The target was a TrmH family RNA methyltransferase from the Terrabacteria group. Its binding site comprised an N-terminal strand, the loop and helix that followed, and several nearby strands.

Target sequence: MQNNIINITSTSNETIKYFISLNDKKTRMNAKRFIVEGYHLVNEASKTNLLEAIISTDEKELKKINNVKRYLVNDAIINKIATTKNPQNILGIVKMLDHNITNLLPIIKGNKTKLIMLDDVNDPGNLGTIIRTAAGLGYDGIIMSPNTVDLYNEKVIRSTQGVMFKIPIIKANLQEIIKLLKKEKVFCIGTALTNAKDVKHITKKDKFAICLGNEAKGISKEVLDNMDENVKIAMKNDVESLNVSIAAGIIMYEMME

Starting nanobody, 124 residues: EVQLVESGGGVVQPGRSLRLSCAASGFSIDQLFMHWVRQAPGKGLEWIGNIGIFGDTYYNPSLKSLVTISRDDSTNTLYLQMNSLRAEDTAIYYCARSGNADLDEDILRSLDYWGKGTLVTVSS

Here is the predicted structure of the unmutated complex.
Amino acid sequence: MQNNIINITSTSNETIKYFISLNDKKTRMNAKRFIVEGYHLVNEASKTNLLEAIISTDEKELKKINNVKRYLVNDAIINKIATTKNPQNILGIVKMLDHNITNLLPIIKGNKTKLIMLDDVNDPGNLGTIIRTAAGLGYDGIIMSPNTVDLYNEKVIRSTQGVMFKIPIIKANLQEIIKLLKKEKVFCIGTALTNAKDVKHITKKDKFAICLGNEAKGISKEVLDNMDENVKIAMKNDVESLNVSIAAGIIMYEMME
Amino acid sequence: EVQLVESGGGVVQPGRSLRLSCAASGFSIDQLFMHWVRQAPGKGLEWIGNIGIFGDTYYNPSLKSLVTISRDDSTNTLYLQMNSLRAEDTAIYYCARSGNADLDEDILRSLDYWGKGTLVTVSS
Repeated sequence: MQNNIINITSTSNETIKYFISLNDKKTRMNAKRFIVEGYHLVNEASKTNLLEAIISTDEKELKKINNVKRYLVNDAIINKIATTKNPQNILGIVKMLDHNITNLLPIIKGNKTKLIMLDDVNDPGNLGTIIRTAAGLGYDGIIMSPNTVDLYNEKVIRSTQGVMFKIPIIKANLQEIIKLLKKEKVFCIGTALTNAKDVKHITKKDKFAICLGNEAKGISKEVLDNMDENVKIAMKNDVESLNVSIAAGIIMYEMME
Repeated sequence: EVQLVESGGGVVQPGRSLRLSCAASGFSIDQLFMHWVRQAPGKGLEWIGNIGIFGDTYYNPSLKSLVTISRDDSTNTLYLQMNSLRAEDTAIYYCARSGNADLDEDILRSLDYWGKGTLVTVSS
């Protein structure tokens, strides 16, 4: 199917303009595609069925990946498409992940369940770090509220270091998902600064979901009211709170066996 | 070598539909934007529309309701479906490929390979 490497030398070429346009959120959502930058992310995407095109200045790199559209370009074109200041000389065009809850149903209905819920997490770095940490600690999936920052924001993608391809990530209304989780006996744990137990004192569960909230506002009232229990990290020296991604890591680790 | 060969033209009655084909060789048809262009007798070239590398289509606003562009990647063939044909649709129809050097916002100037065209004559 993908036999030829296409040479493009103009940043004004229609195909190059299309790739550049994927830096715009509305365009990405309409196309259901996003850009990955650099050798590591392209390699991680190539291990999936989602990589559809590669763009490079280096013909040898293009020849390493088959069954995708392959474009040999110049540095000017790479610099127009990439968002980093000193981009590596390879880019990928990737289909968006499937974010439907059906990807998590077997896990939700099973004997062991470790999930993260995100309510209005706004910072790209925090989102990417939480995803990477959850996958690294062996969590089964992530459920994002619709108002959580765009997974396909280029800073989020970079912050995951390719882990976004390795863990189910779902987009859903949290109130509705919590009803499903409770029906399936998944213990729903909120994170809050008040009316909460020290996380060290919570009884460990085989099936649980941890909810993390907005950096400034925390978990919304509507979501928090539906939690089975709330936890906090005990603080000293009048420190009020931790960065949400650091708090997520500590709580995730404490909840493991 | 790059080649584009149009077919499916001929004489057709007003009100009828016609599908034109463009067989491509020397490249995969889904690697670049592909275009349809027509030229009525004694007139200039008129851009009909294009199809992008992932299948999105864009049309000349004056023709949008009358035409549909599609392709079959497995046969490396581009199609133009035309409906409710009128006498003014009489033209030579060309398929063309987006070029690698685009120095102008004029779509027609950016096309580097053209087929020889297929004549469509709409007459009773």

Residues were numbered sequentially along each chain, not by an antibody scheme. The nanobody engaged the site through all three binding loops, CDR1, CDR2 and CDR3. Every structure and effect described here came from computational prediction, not measurement. Each mutant was built from and compared with the best design so far, called the parent sequence.

## Position 54: tyrosine

With tyrosine in place of Phe54 in CDR2, predicted affinity was far lower than the parent's. The phenyl ring had nestled among target residues Tyr18, Arg33, Glu52, Lys69 and Ile93. The mutant could not be placed reliably, so one could only infer that the added hydroxyl was costly to bury.

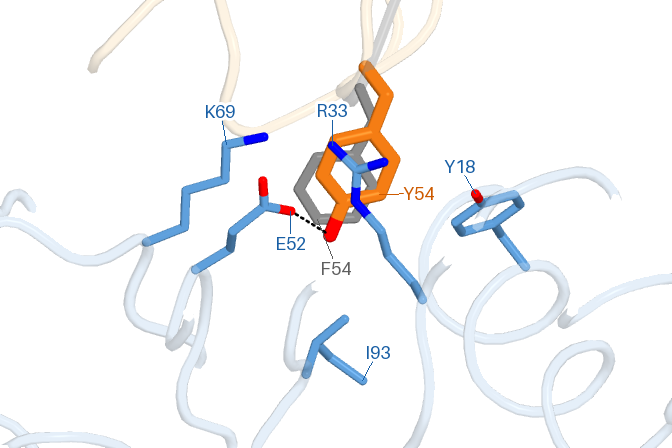
Tyrosine (orange) in place of Phe54 (gray), with target Tyr18, Arg33, Glu52, Lys69 and Ile93 (blue). Throughout, dashed lines are the polar contacts of just the one model drawn; a bond that most other predictions lack is treated as absent in the text.

## Positions 30, 98 and 101

Arginine in place of Asp30, glycine in place of Ser98 and serine in place of Ala101 yielded a binder expected to grip much less firmly. Asp30 had formed a salt bridge with target Lys69, Ser98 had hydrogen-bonded to target Glu14, and Ala101 had been peripheral. Charge reversal beside the lysine was a plausible cause, but the mutations came together and left no dependable pose.

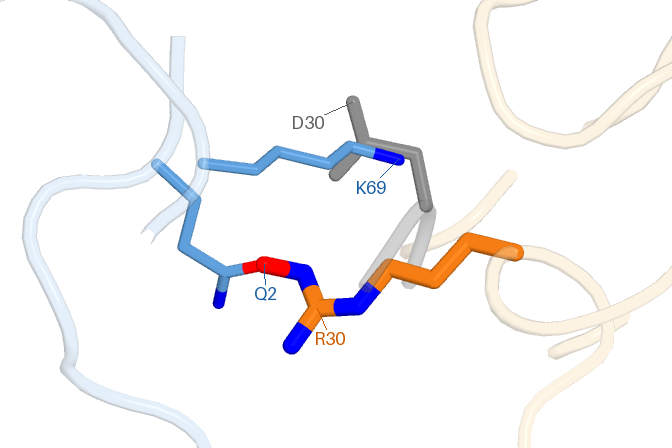
Arginine in place of Asp30, near target Gln2 and Lys69.

## Positions 53, 54 and 100

The mutant with tryptophan in place of Ile53, glutamate in place of Phe54 and tyrosine in place of Asn100 probably bound far worse, according to the prediction. Ile53 had rested against target Thr15, Phe19 and Lys69, and Asn100 against target Ile8. No clear binding mode emerged; added bulk or a charge in the phenylalanine's pocket could have been responsible.

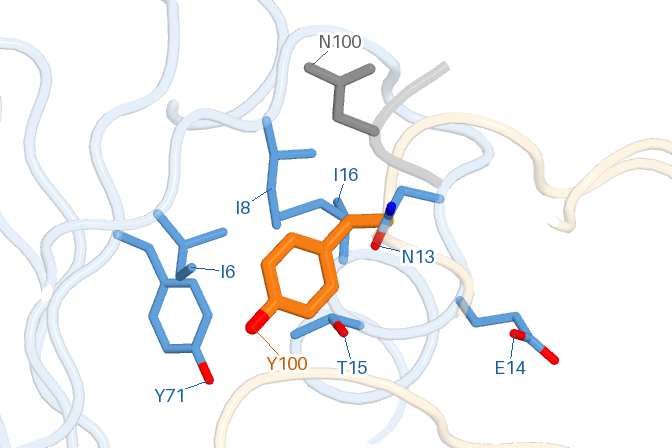
Tyrosine in place of Asn100, overlaid on the parent's pose near target Ile6, Ile8 and Asn13.

## Position 27: glycine

With glycine in place of Phe27 in CDR1, modelled binding deteriorated. Phe27 had only grazed target Asn4, and the mutant's placement was uncertain, so contacts did not explain the loss. The ring may have supported the loop's shape.

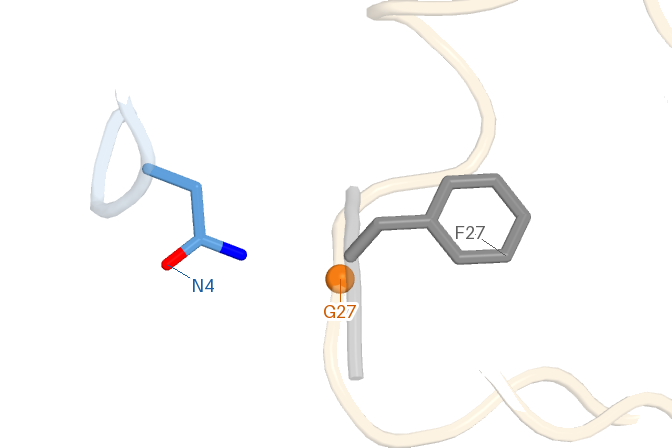
Glycine in place of Phe27, overlaid on the parent's pose beside target Asn4.

## Position 30: lysine

Lysine in place of Asp30 in CDR1 was predicted to weaken binding. The salt bridge to target Lys69 gave way to a hydrogen bond with target Asn3, while binder Asp102 gained one with target Ser10. These apparently did not repay the loss of a complementary charge.

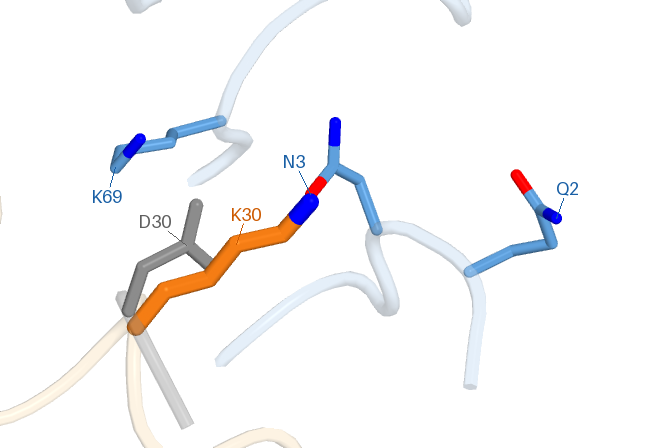
Lysine in place of Asp30, with target Gln2, Asn3 and Lys69.

## Position 102: phenylalanine

For phenylalanine in place of Asp102 in CDR3, computed affinity was lower than the parent's. The aspartate's backbone had bonded to target Ser10, whereas the ring lay against target Tyr18, Asn30 and Ala31 in a different binding pose. The new packing thus belonged to another arrangement, seemingly a poorer one.

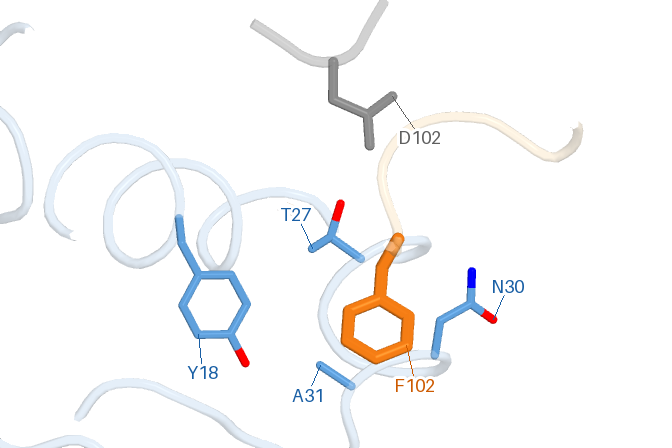
Phenylalanine in place of Asp102, with the parent overlaid on the mutant's pose near target Tyr18, Asn30 and Ala31.

## Position 100: threonine

Threonine in place of Asn100 in CDR3 yielded a binder predicted to grip more firmly. It kept the packing against target Ile8 and the backbone pairing with target Ser10, and its backbone now also bonded to both the backbone and side chain of target Thr9. Small and beta-branched, threonine may have favored an extended conformation suited to this pairing. This mutant became the parent sequence.

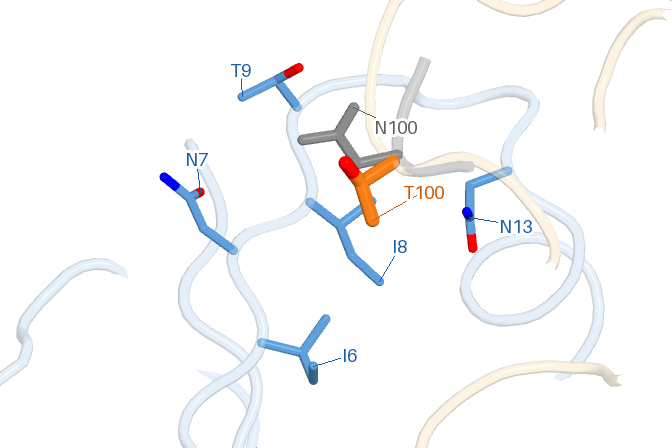
Threonine in place of Asn100, with target Ile6, Ile8, Thr9 and Asn13.

## Position 98: aspartate

The mutant with aspartate in place of Ser98 in CDR3 probably bound better, as modelled. In the current parent, serine only brushed target Asn13 and Glu14. Aspartate hydrogen-bonded to that asparagine and to the glutamate's backbone, and packed against the glutamate. These gains apparently outweighed both the closeness of two negative charges and the loss of bonds from binder His35 and Asn50 to target Glu14. The mutation was carried forward.

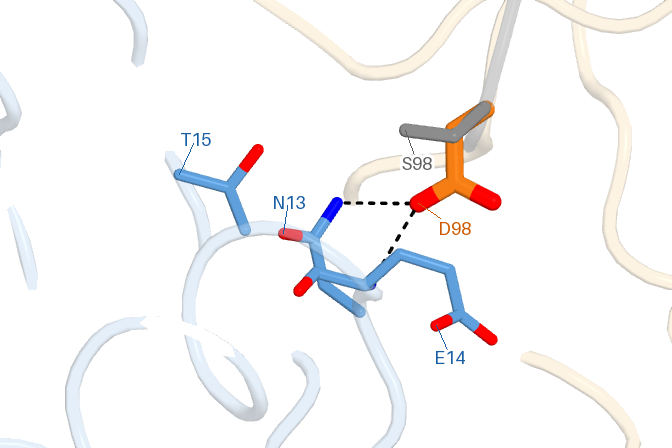
Aspartate in place of Ser98, with target Asn13, Glu14 and Thr15.

## Position 33: asparagine

With asparagine in place of Phe33 in CDR1, predicted binding deteriorated. The ring had covered Glu14, Thr15 and Tyr18 on the target helix, but the smaller, polar amide reached only Glu14. Binder Asp98 no longer held its charge close to that glutamate, yet any relief seemed insufficient to offset the lost packing.

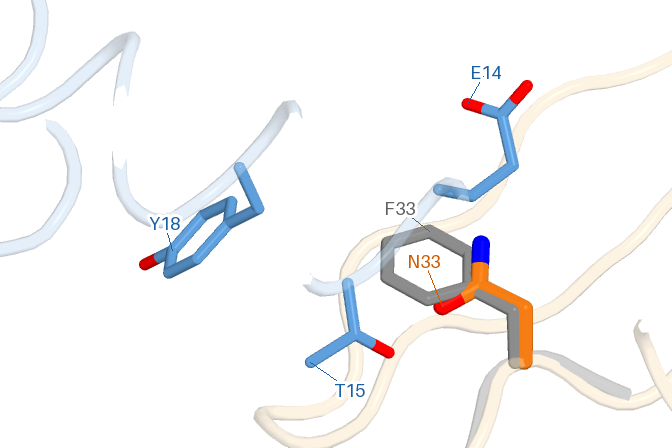
Asparagine in place of Phe33, with target Glu14, Thr15 and Tyr18.

## Position 100: tyrosine

Tyrosine in place of Thr100 was predicted to weaken binding greatly. Threonine had fitted closely along target Ile8, Thr9 and Ser10, whereas the mutant found no convincing pose. A large ring may have kept the two backbones from pairing.

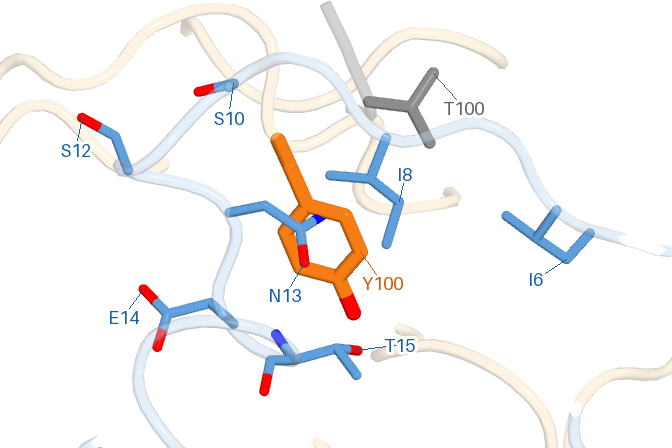
Tyrosine in place of Thr100, overlaid on the parent's pose near target Ile8, Ser10 and Asn13.

## Positions 31, 101 and 103

With methionine in place of Gln31, valine in place of Ala101 and aspartate in place of Leu103, predicted affinity was higher than the parent's. Met31 gave up a hydrogen bond to target Asn4 but extended its packing from target Ile6 to Lys69 and Tyr71, as suited a flexible, nonpolar side chain. Val101 remained peripheral.

Leu103 had made no lasting contact, whereas Asp103 bonded to the hydroxyls of target Ser10 and Thr11 and the backbone of Thr11 and Ser12, natural partners for a carboxylate. The backbones of binder Asp102 and Asp104 also gained bonds to this loop, and binder Ile53 reached target Tyr71. All three mutations were kept, though none could be credited alone.

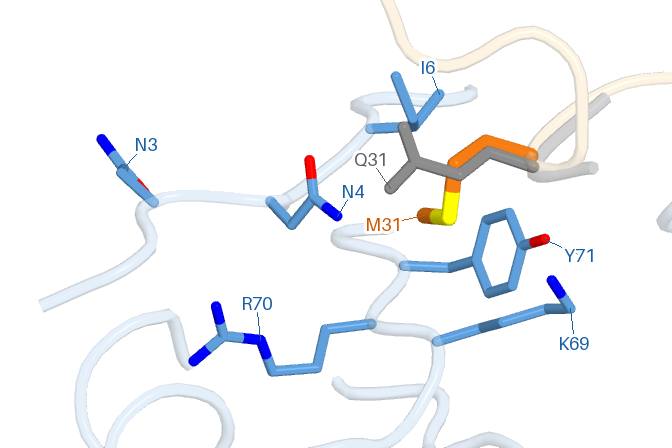
Methionine in place of Gln31, with target Asn4, Ile6, Lys69 and Tyr71.

## Position 98: glycine

Glycine in place of Asp98 yielded a binder expected to grip less firmly. The aspartate's bonds to target Asn13 and Glu14 vanished, and binder Ile53 left target Tyr71. Although binder His35 recovered its bond to target Glu14, the aspartate's interactions seemed worth more.

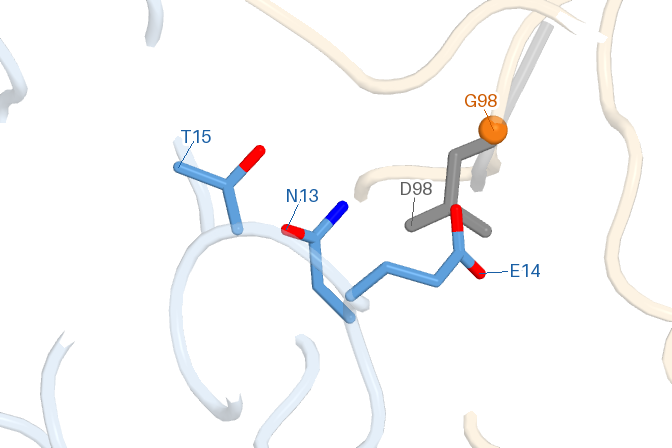
Glycine in place of Asp98, with target Asn13, Glu14 and Thr15.

## Positions 54, 100 and 107

The mutant with tryptophan in place of Phe54, leucine in place of Thr100 and histidine in place of Ile107 probably bound worse, by the prediction. Trp54 added contacts with target Phe19 and Ala53. Leu100 retained the backbone pairing, but shifted from target Ile8 to Ile6 and lost the bond to the Thr9 side chain. His107 made no stable contact where isoleucine had skimmed target Glu14.

Binder Leu32 and Ile53 also lost contact with target Ile8 and Tyr71, respectively. Larger side chains may have disturbed their neighbors, but the individual effects were unresolved.

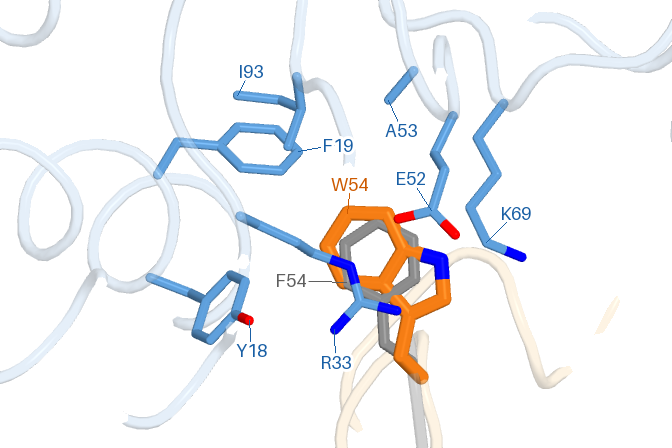
Tryptophan in place of Phe54, with target Tyr18, Phe19, Arg33, Ala53 and Ile93.

## Positions 30, 54 and 99

With tryptophan in place of Asp30, glutamate in place of Phe54 and glutamine in place of Gly99, computed binding deteriorated sharply. No trustworthy pose remained. Possible causes included removing the salt bridge, putting an acid near target Glu52, and crowding the spot where the glycine backbone had bonded to target Asn13.

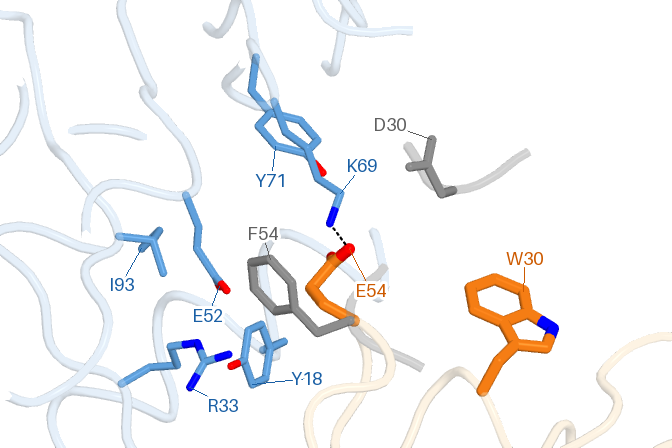
Glutamate in place of Phe54 and tryptophan in place of Asp30, with target Tyr18, Glu52, Lys69 and Tyr71.

## Position 54: leucine

Leucine in place of Phe54 was predicted to weaken binding. It kept target Tyr18 and Arg33 and gained Ala31, but lost Glu52, Lys69 and Ile93. Binder Ile53 also traded target Lys69 and Tyr71 for Tyr18. Hydrophobicity alone seemed insufficient without the reach and flat shape of the ring.

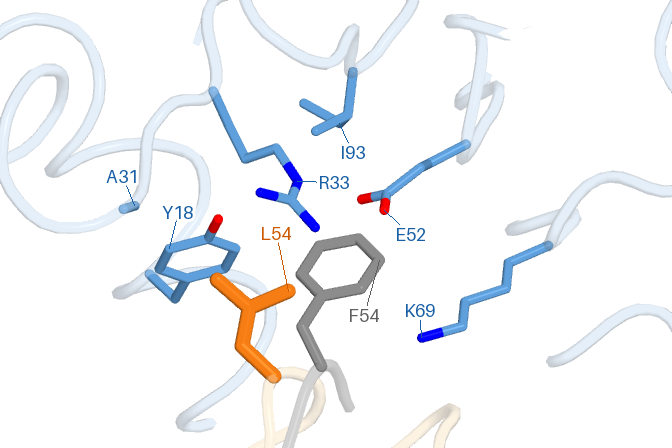
Leucine in place of Phe54, with target Tyr18, Ala31, Arg33, Glu52, Lys69 and Ile93.

## Position 98: glutamine

For glutamine in place of Asp98, predicted affinity was lower than the parent's. Glutamine still lay against target Glu14 but made neither of the aspartate's hydrogen bonds. As with serine and glycine, avoiding charge repulsion appeared to matter less than making those bonds.

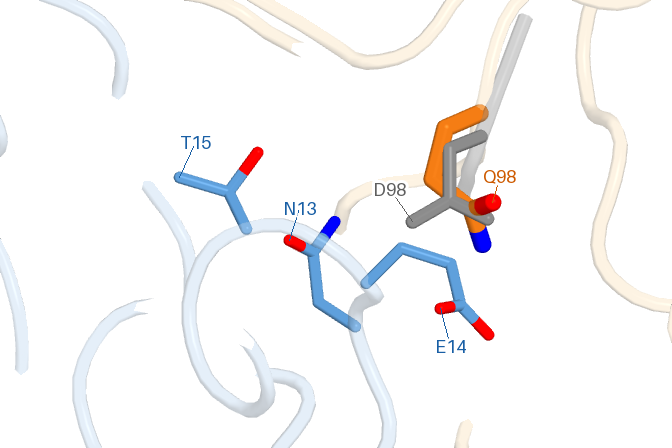
Glutamine in place of Asp98, with target Asn13, Glu14 and Thr15.

## What the predictions favored

The best design carried Met31, Asp98, Thr100, Val101 and Asp103. It had a confidently modelled interface and was predicted to bind far better than the starting nanobody.

Final sequence: EVQLVESGGGVVQPGRSLRLSCAASGFSIDMLFMHWVRQAPGKGLEWIGNIGIFGDTYYNPSLKSLVTISRDDSTNTLYLQMNSLRAEDTAIYYCARDGTVDDDEDILRSLDYWGKGTLVTVSS

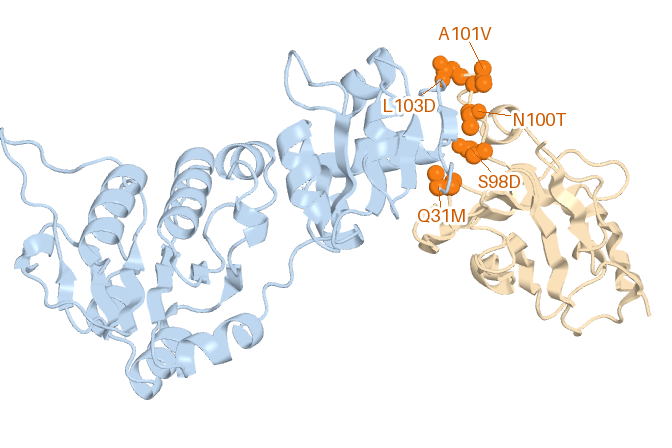
The final complex, with the target pale blue, the binder pale orange and the mutated side chains as orange spheres.

In CDR1 and CDR2, the predictions favored nonpolar packing: Phe33 and Ile53 on the target helix, and Phe54 in the adjoining pocket, where it outperformed tyrosine and leucine. They also favored an acid at binder position 30, facing target Lys69. In CDR3, they favored short polar residues, with Thr100 pairing along the target backbone and Asp98 bonding at the start of the helix. Nonpolar Met31 and acidic Asp103 suited their surroundings, but were supported only jointly with Val101.

The changes to avoid were a positive charge at binder position 30, a bulky ring at 100 or 102, removal of the aspartate at 98, and loss of the phenylalanines at 27, 33 and 54.